A minibinder for a bacterial MarR family regulator

The binder covers a mostly helical surface of the target, a MarR family EPS-associated transcriptional regulator. Leucines, isoleucines and aromatic rings line this surface, with lysines and arginines among them. Every structure and outcome here is a computer prediction, not a measurement.

Target sequence: MLTALNRHTTQKSLAQELGYSVGKVNYILKALIDKGLVKVENFVTSESKKNYRYLLTAQGIREKIAITEAFIARKKREYEMLQRELESDRSSLGEGR

Starting binder, the first working design: GEEEEFGDDDDDEDALFYRIAGQVLDALAEGDTSRVVSIVDNADNPDVADEVYELLFLIRLAL

Backbone model:
């Protein structure tokens, strides 16, 4: 499903199907380019057609790793908190009265 | 003020998203990892959590 269209069009379609705004996707991409985390690379296919691709800069890769780690840590903490609540509730039920 | 009644009301949920996005994107551009972590970690507030989650997903999609 993700591979049926070029990357940019696929990103917009996926965002729309999940209920995200295509405008938000465009805003973020433009901001990443403006701030030097993403760059546009032109290339020519075998038929001499101009094409574009989006590439991470070295800074972009570092920041992608950092934000990904922060997100993972938060989700893990949220799951651990919920598990502790469940165990507390089960213990309270077992103690009764 | 009467000058501020010129346009439509913006959607408050989108305004929050773009505010958080600006803060995160600025921190990313500066390499300020601790500020990015602080914004993500401060998403315990339910109203902020949804916007942070959407923002992180969309940044990862664009990267």

The first variant puts isoleucine in place of the binder's Leu58, which rests against target Tyr20. This is expected to leave binding as is. Isoleucine keeps that contact and adds target Leu18, so either branched shape seems to fit. Leucine stays.

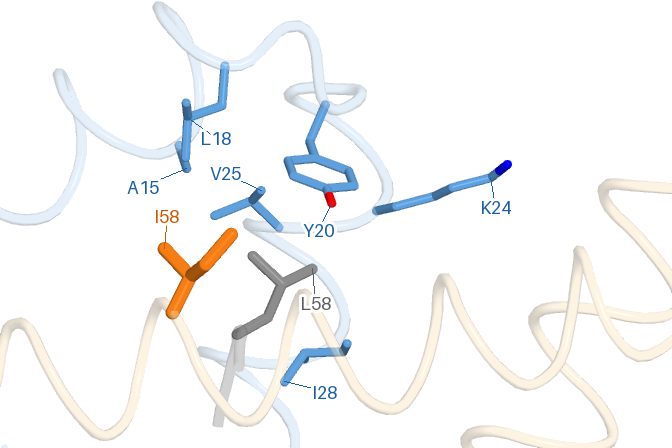
Isoleucine (orange) in place of Leu58 (gray), with target residues including Leu18 and Tyr20 in blue. Each close-up shows one of several predicted models, with close polar atoms joined by dashes; the text counts only contacts that most of the models share.

Next comes lysine in place of Leu25, which lies against the target's Ala31, Leu32 and Lys35. Predicted affinity is lower than the working design's. The pose shifts, lysine keeps only Ala31, and binder Asp26 loses its salt bridge to target Lys35. A positive charge probably sits poorly on a greasy patch beside another lysine, and leucine is retained.

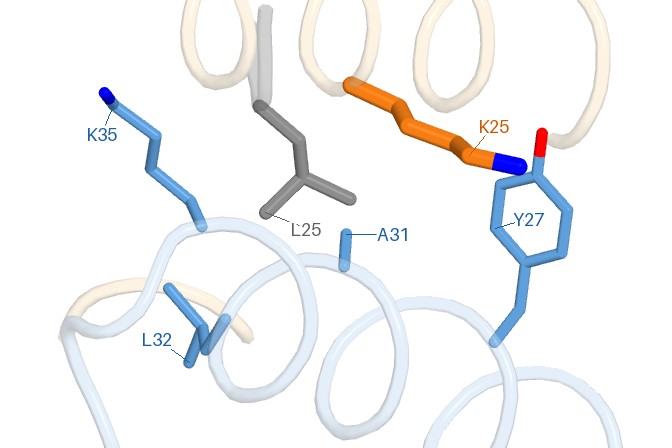
Lysine in place of Leu25, with target Ala31, Leu32 and Lys35.

Phenylalanine in place of Arg60 replaces a side chain that hydrogen-bonds to target Thr68. The modelled grip on the target is tighter than before. The ring nestles against the target's Leu32, Leu56 and Lys64, with a backbone hydrogen bond to Lys64. Burying nonpolar surface here appears to be worth more than the old polar contact, and Phe60 joins the working design.

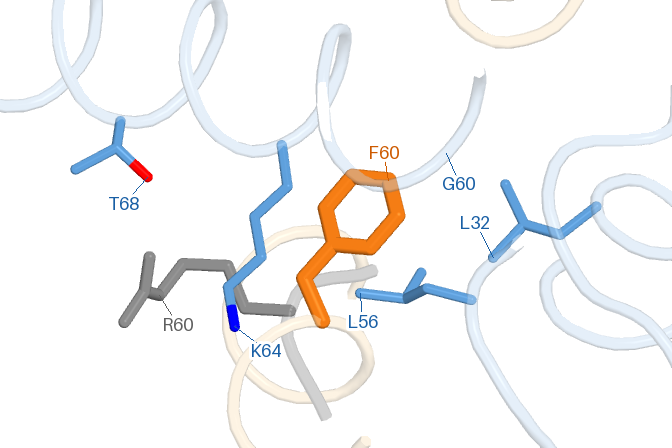
Phenylalanine in place of Arg60, with target Leu32, Leu56, Lys64 and Thr68.

Binder Tyr53 now touches the target's Phe71 and Arg74, hydrogen-bonding to the latter. Swapping in phenylalanine is predicted to leave an equally good binder. The new ring meets target Ile67 and Phe71 but lets go of Arg74, suggesting that the hydroxyl is dispensable. Tyrosine remains.

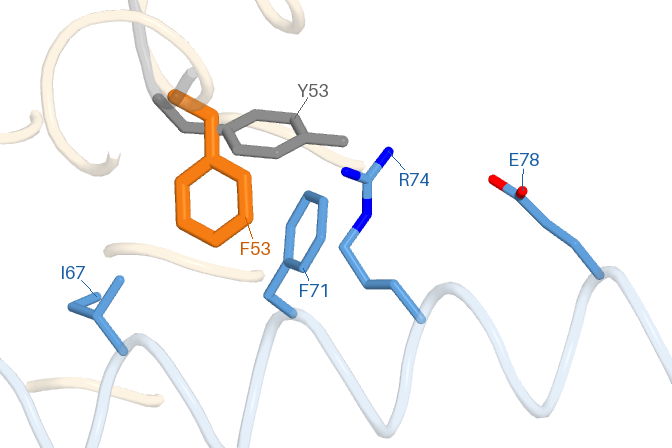
Phenylalanine in place of Tyr53, with target Ile67, Phe71 and Arg74.

Lysine in place of Ala62 lengthens a residue that only grazes the target's Thr3, Leu5 and Leu14. Binding is expected to hold steady. Lysine reaches target Leu14 and forms a salt bridge with Glu17, but such a pair may gain little over contact with water. Alanine stays.

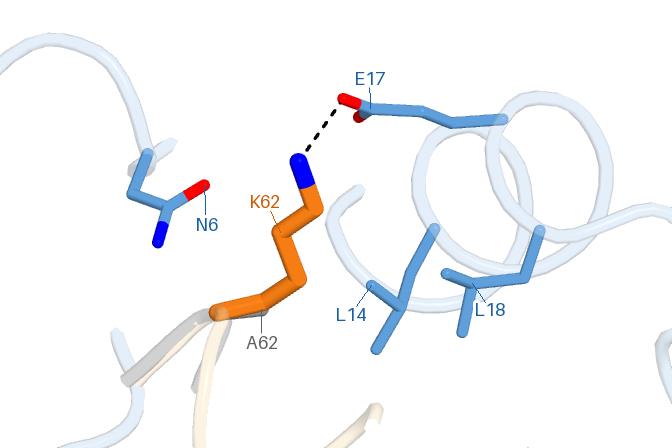
Lysine in place of Ala62, with target Leu14 and Glu17.

With alanine in place of Leu61, which just brushes target Lys64, computed affinity is similar. Alanine brushes the same lysine, so the larger side chain probably contributes little. The working design is unchanged.

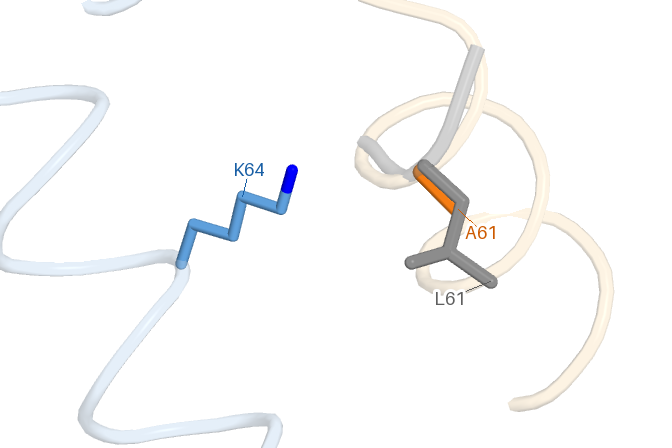
Alanine in place of Leu61, with target Lys64.

Glutamate in place of Asp26 extends the binder's side of the salt bridge with target Lys35. The predicted grip is no tighter or looser than before. Glutamate hardly reaches the lysine, which suggests that this bridge matters little. Aspartate is kept.

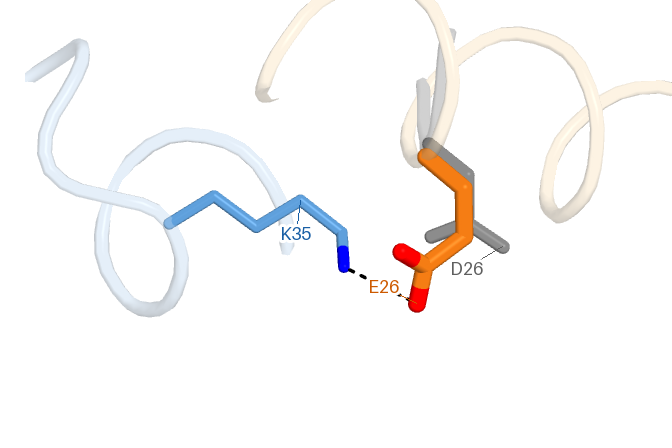
Glutamate in place of Asp26, with target Lys35.

Binder Phe57 sits against the target's Thr68 and Phe71. Swapping in leucine is predicted to make a stronger binder. Leucine holds both contacts and adds target Ile67, while binder Leu58 gains target Leu14. The smaller hydrophobic side chain may let this helix settle more snugly. Leu57 is carried forward.

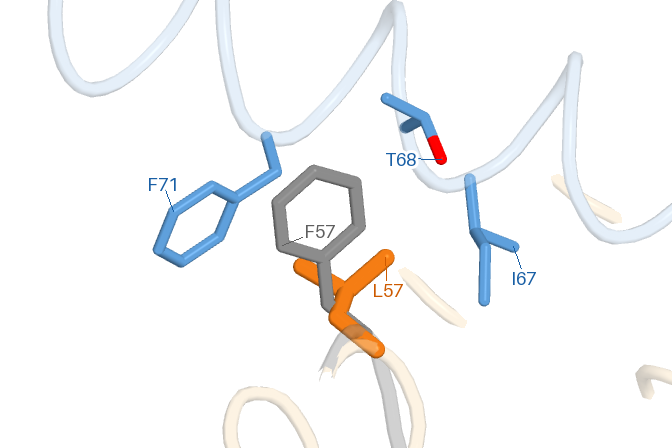
Leucine in place of Phe57, with target Ile67, Thr68 and Phe71.

The next variant combines glutamine in place of Asp14, leucine in place of Phe17, phenylalanine in place of Leu55 and tyrosine in place of Leu56. On the target, Asp14 pairs with Lys24, Phe17 covers Lys24 and Ile28, Leu55 touches Tyr20, Lys24, Val25 and Ile28, and the binder's Leu56 meets Leu32 and Ile67. The set is expected to weaken binding greatly. The salt bridge becomes a hydrogen bond, Leu17 only skims target Tyr20, and both new rings find hydrophobic partners. Uncovering target Lys24 or crowding the interface could be responsible, but no single substitution can be blamed. All are dropped.

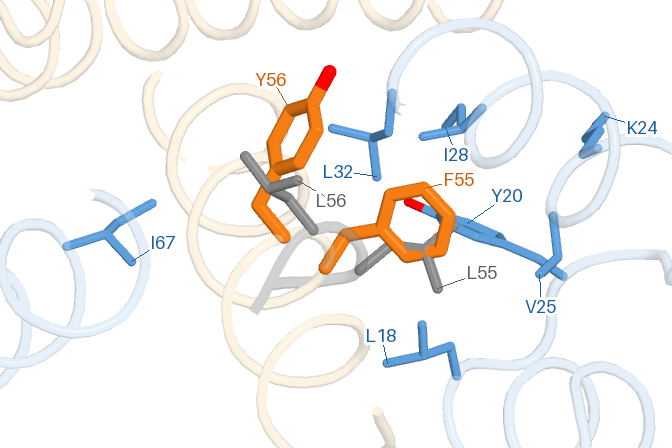
Phenylalanine in place of Leu55 and tyrosine in place of Leu56, with target Tyr20, Ile28, Leu32 and Ile67.

Another variant has alanine in place of Val24, isoleucine in place of Leu28, phenylalanine in place of Tyr53 and alanine in place of Leu61. Val24 has no lasting target contact. Leu28 touches the target's Leu37 and Glu63, Tyr53 now packs and hydrogen-bonds with Ile67 and Phe71, and Leu61 grazes Lys64. Predicted affinity is lower. Binder Ile28 trades target Leu37 for Ile67, Phe53 lacks the hydrogen bonds, and the binder's Leu56 and Phe60 lose target Ile67. The substitutions at 53 and 61 were neutral alone on an earlier working design, so suspicion leans toward 24, 28 or the combination. None is kept.

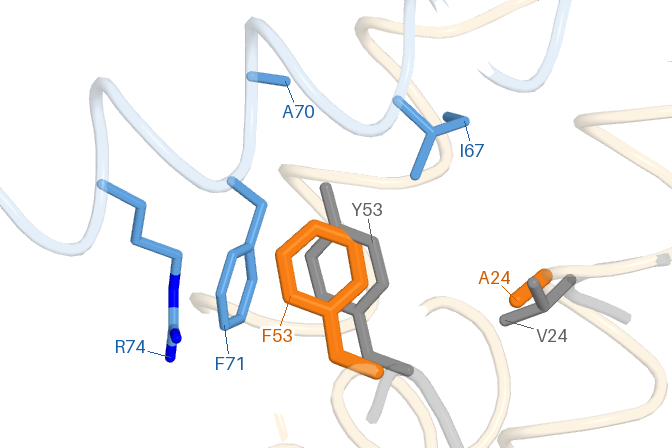
Phenylalanine in place of Tyr53 and alanine in place of Val24, with target Ile67, Phe71 and Arg74.

Glycine in place of Ala29 removes a methyl group that rests on target Lys35, at a residue whose backbone hydrogen-bonds to target Gln59. The modelled grip is much as before. That bond survives, and the methyl contact seems minor. Alanine stays.

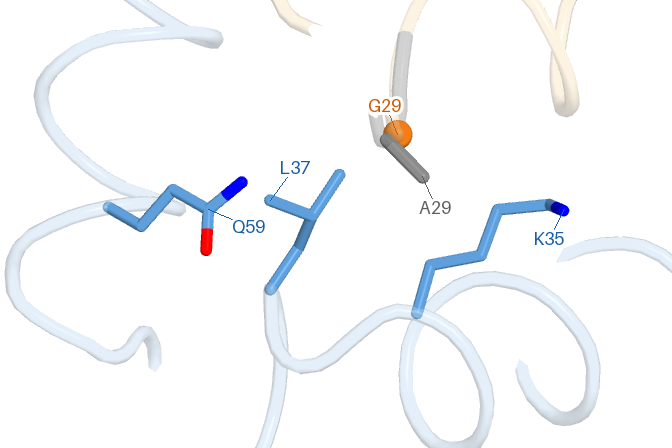
Glycine in place of Ala29, with target Lys35 and Gln59.

Binder Val40 makes only glancing contact with target Arg74. Swapping in leucine is predicted to leave a weaker binder. Leucine engages Arg74 no better, and binder Asp50 moves near the like-charged target Glu78, but the contacts offer no clear explanation. Valine is retained.

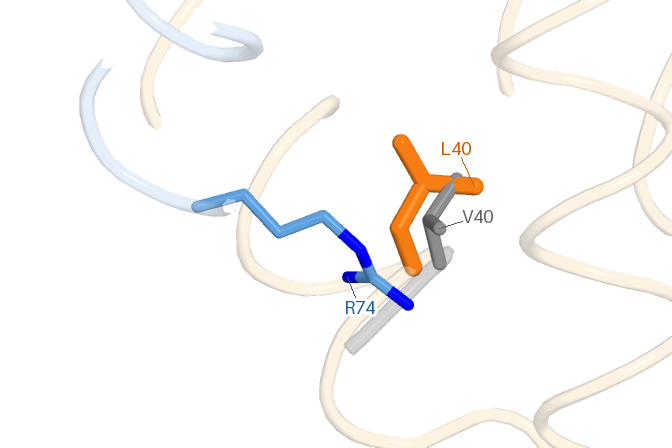
Leucine in place of Val40, with target Arg74.

Next are tyrosine in place of Phe17, leucine in place of Tyr18, lysine in place of Leu28 and methionine in place of Leu55. Phe17, Tyr18 and Leu55 surround target Lys24 and between them cover its neighbours Tyr27 and Ile28, while Leu28 touches the target's Leu37 and Glu63. These substitutions are expected to weaken binding severely. No reliable bound arrangement emerges, so there are no new contacts to interpret. The variant is set aside.

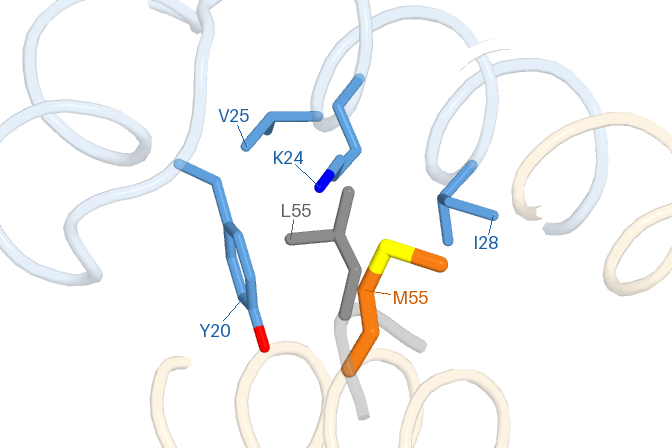
Methionine in place of Leu55, with target Tyr20, Lys24, Val25 and Ile28.

The following variant carries isoleucine in place of Phe17, methionine in place of Tyr53, and glutamate in place of both Phe60 and Leu61. Phe17, Tyr53 and Leu61 have the partners already described, and Phe60 lies among the target's Leu32, Leu56, Lys64 and Ile67. Computed affinity is far lower. Binder Ile17 loses target Ile28, Met53 packs without hydrogen bonds, and Glu60 loses target Leu32 and Ile67, though both glutamates touch Lys64. Charge in a hydrophobic site is a plausible cost, but is not tested alone. The working design stands.

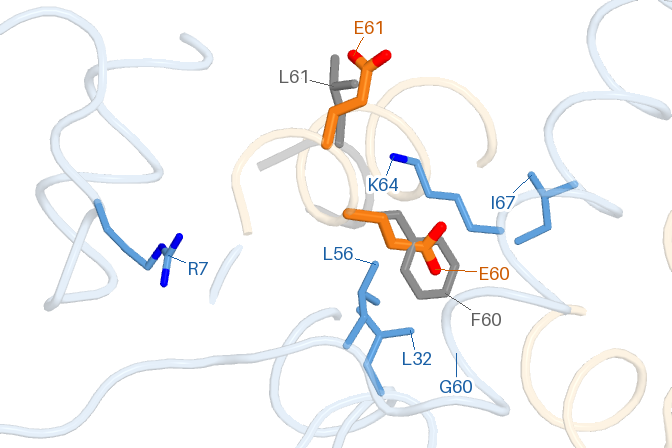
Glutamate in place of Phe60 and of Leu61, with target Leu32, Leu56, Lys64 and Ile67.

Isoleucine in place of Leu28 returns, with glutamine in place of Leu55, aspartate in place of Leu57 and asparagine in place of Ile59. Leu28 touches the target's Leu37 and Glu63, Leu55 and Ile59 share its Val25 and Ile28, and Leu57 covers its Ile67, Thr68 and Phe71. The predicted grip is looser than before. Binder Ile28 adds target Ile67, but Gln55 keeps only Tyr20, Asn59 moves to Leu29, and Asp57 finds no stable partner. Polar side chains probably serve this greasy surface poorly. These too are discarded.

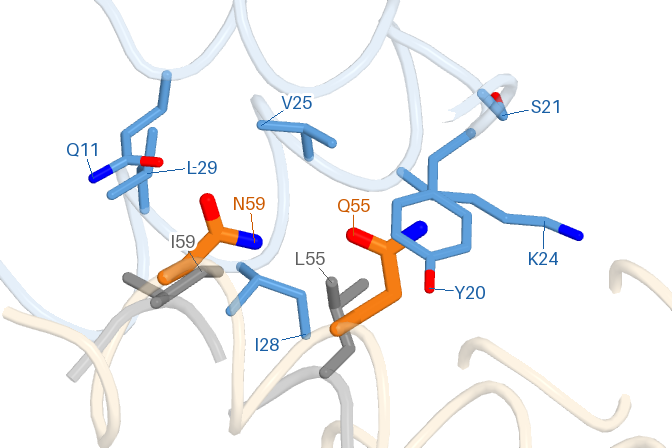
Glutamine in place of Leu55 and asparagine in place of Ile59, with target Tyr20, Val25, Ile28 and Leu29.

Another set brings glutamate in place of Ser34, alanine in place of Val36, leucine in place of Val40 and alanine in place of Leu63. Ser34 has no persistent target contact. Val36 and Val40 graze the target's Ile67 and Arg74 respectively, and Leu63 touches its Val38, Tyr54 and Leu56. Swapping these in is predicted to give a stronger binder. Glu34 and Ala36 make no lasting contact, Ala63 keeps only target Leu56, and the Leu40 backbone hydrogen-bonds to Arg74. Binder Leu28 and Thr33 gain hydrogen bonds to target Gln59 and Glu63. Leu40 alone was unfavorable, so its neighbours may let the second helix reseat, though no one substitution can take credit. All four are kept.

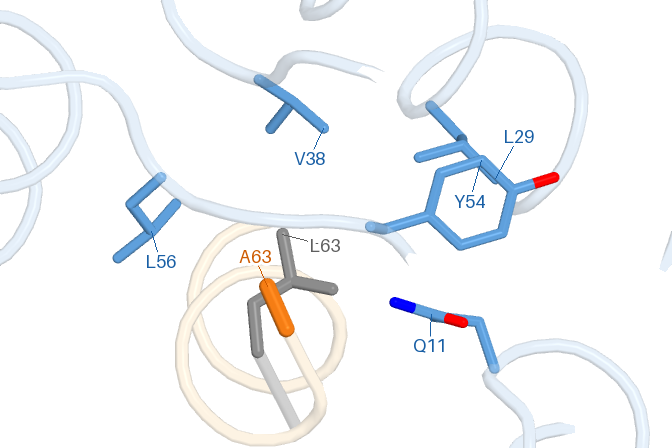
Alanine in place of Leu63, with target Val38, Tyr54 and Leu56.

That variant is the best overall, predicted to bind far better than the start, with a confidently modelled interface. It carries Glu34, Ala36, Leu40, Leu57, Phe60 and Ala63.

Final binder: GEEEEFGDDDDDEDALFYRIAGQVLDALAEGDTERAVSILDNADNPDVADEVYELLLLIFLAA

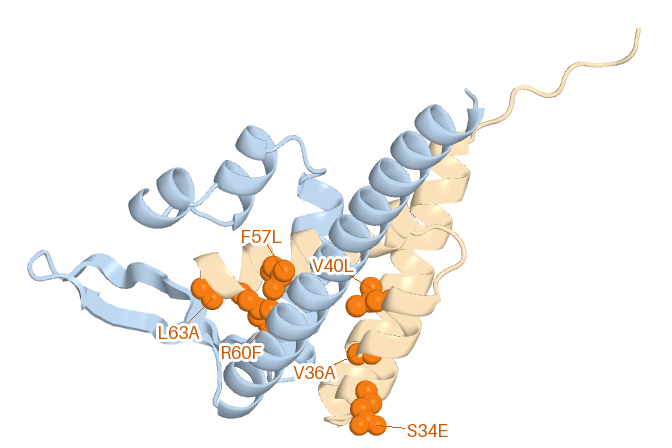
The final complex, with the target pale blue, the binder pale orange and side chains that differ from the start as orange spheres.

The predictions favor hydrophobic side chains over the target's Ile28, Leu32, Leu56, Ile67 and Phe71. The clearest preferences on the binder are phenylalanine over arginine at 60, leucine over phenylalanine at 57, and leucine over lysine at 25. Grouped substitutions suggest, less firmly, keeping an aromatic ring at 17, leucine at 28 and 55, and isoleucine at 59. Positions 26, 29, 53, 58, 61 and 62 tolerate the single substitutions tried, and a salt bridge at 26 or 62 makes little predicted difference. The predictions argue against charged or polar side chains in the hydrophobic centre, and against leucine at 40 without accompanying changes.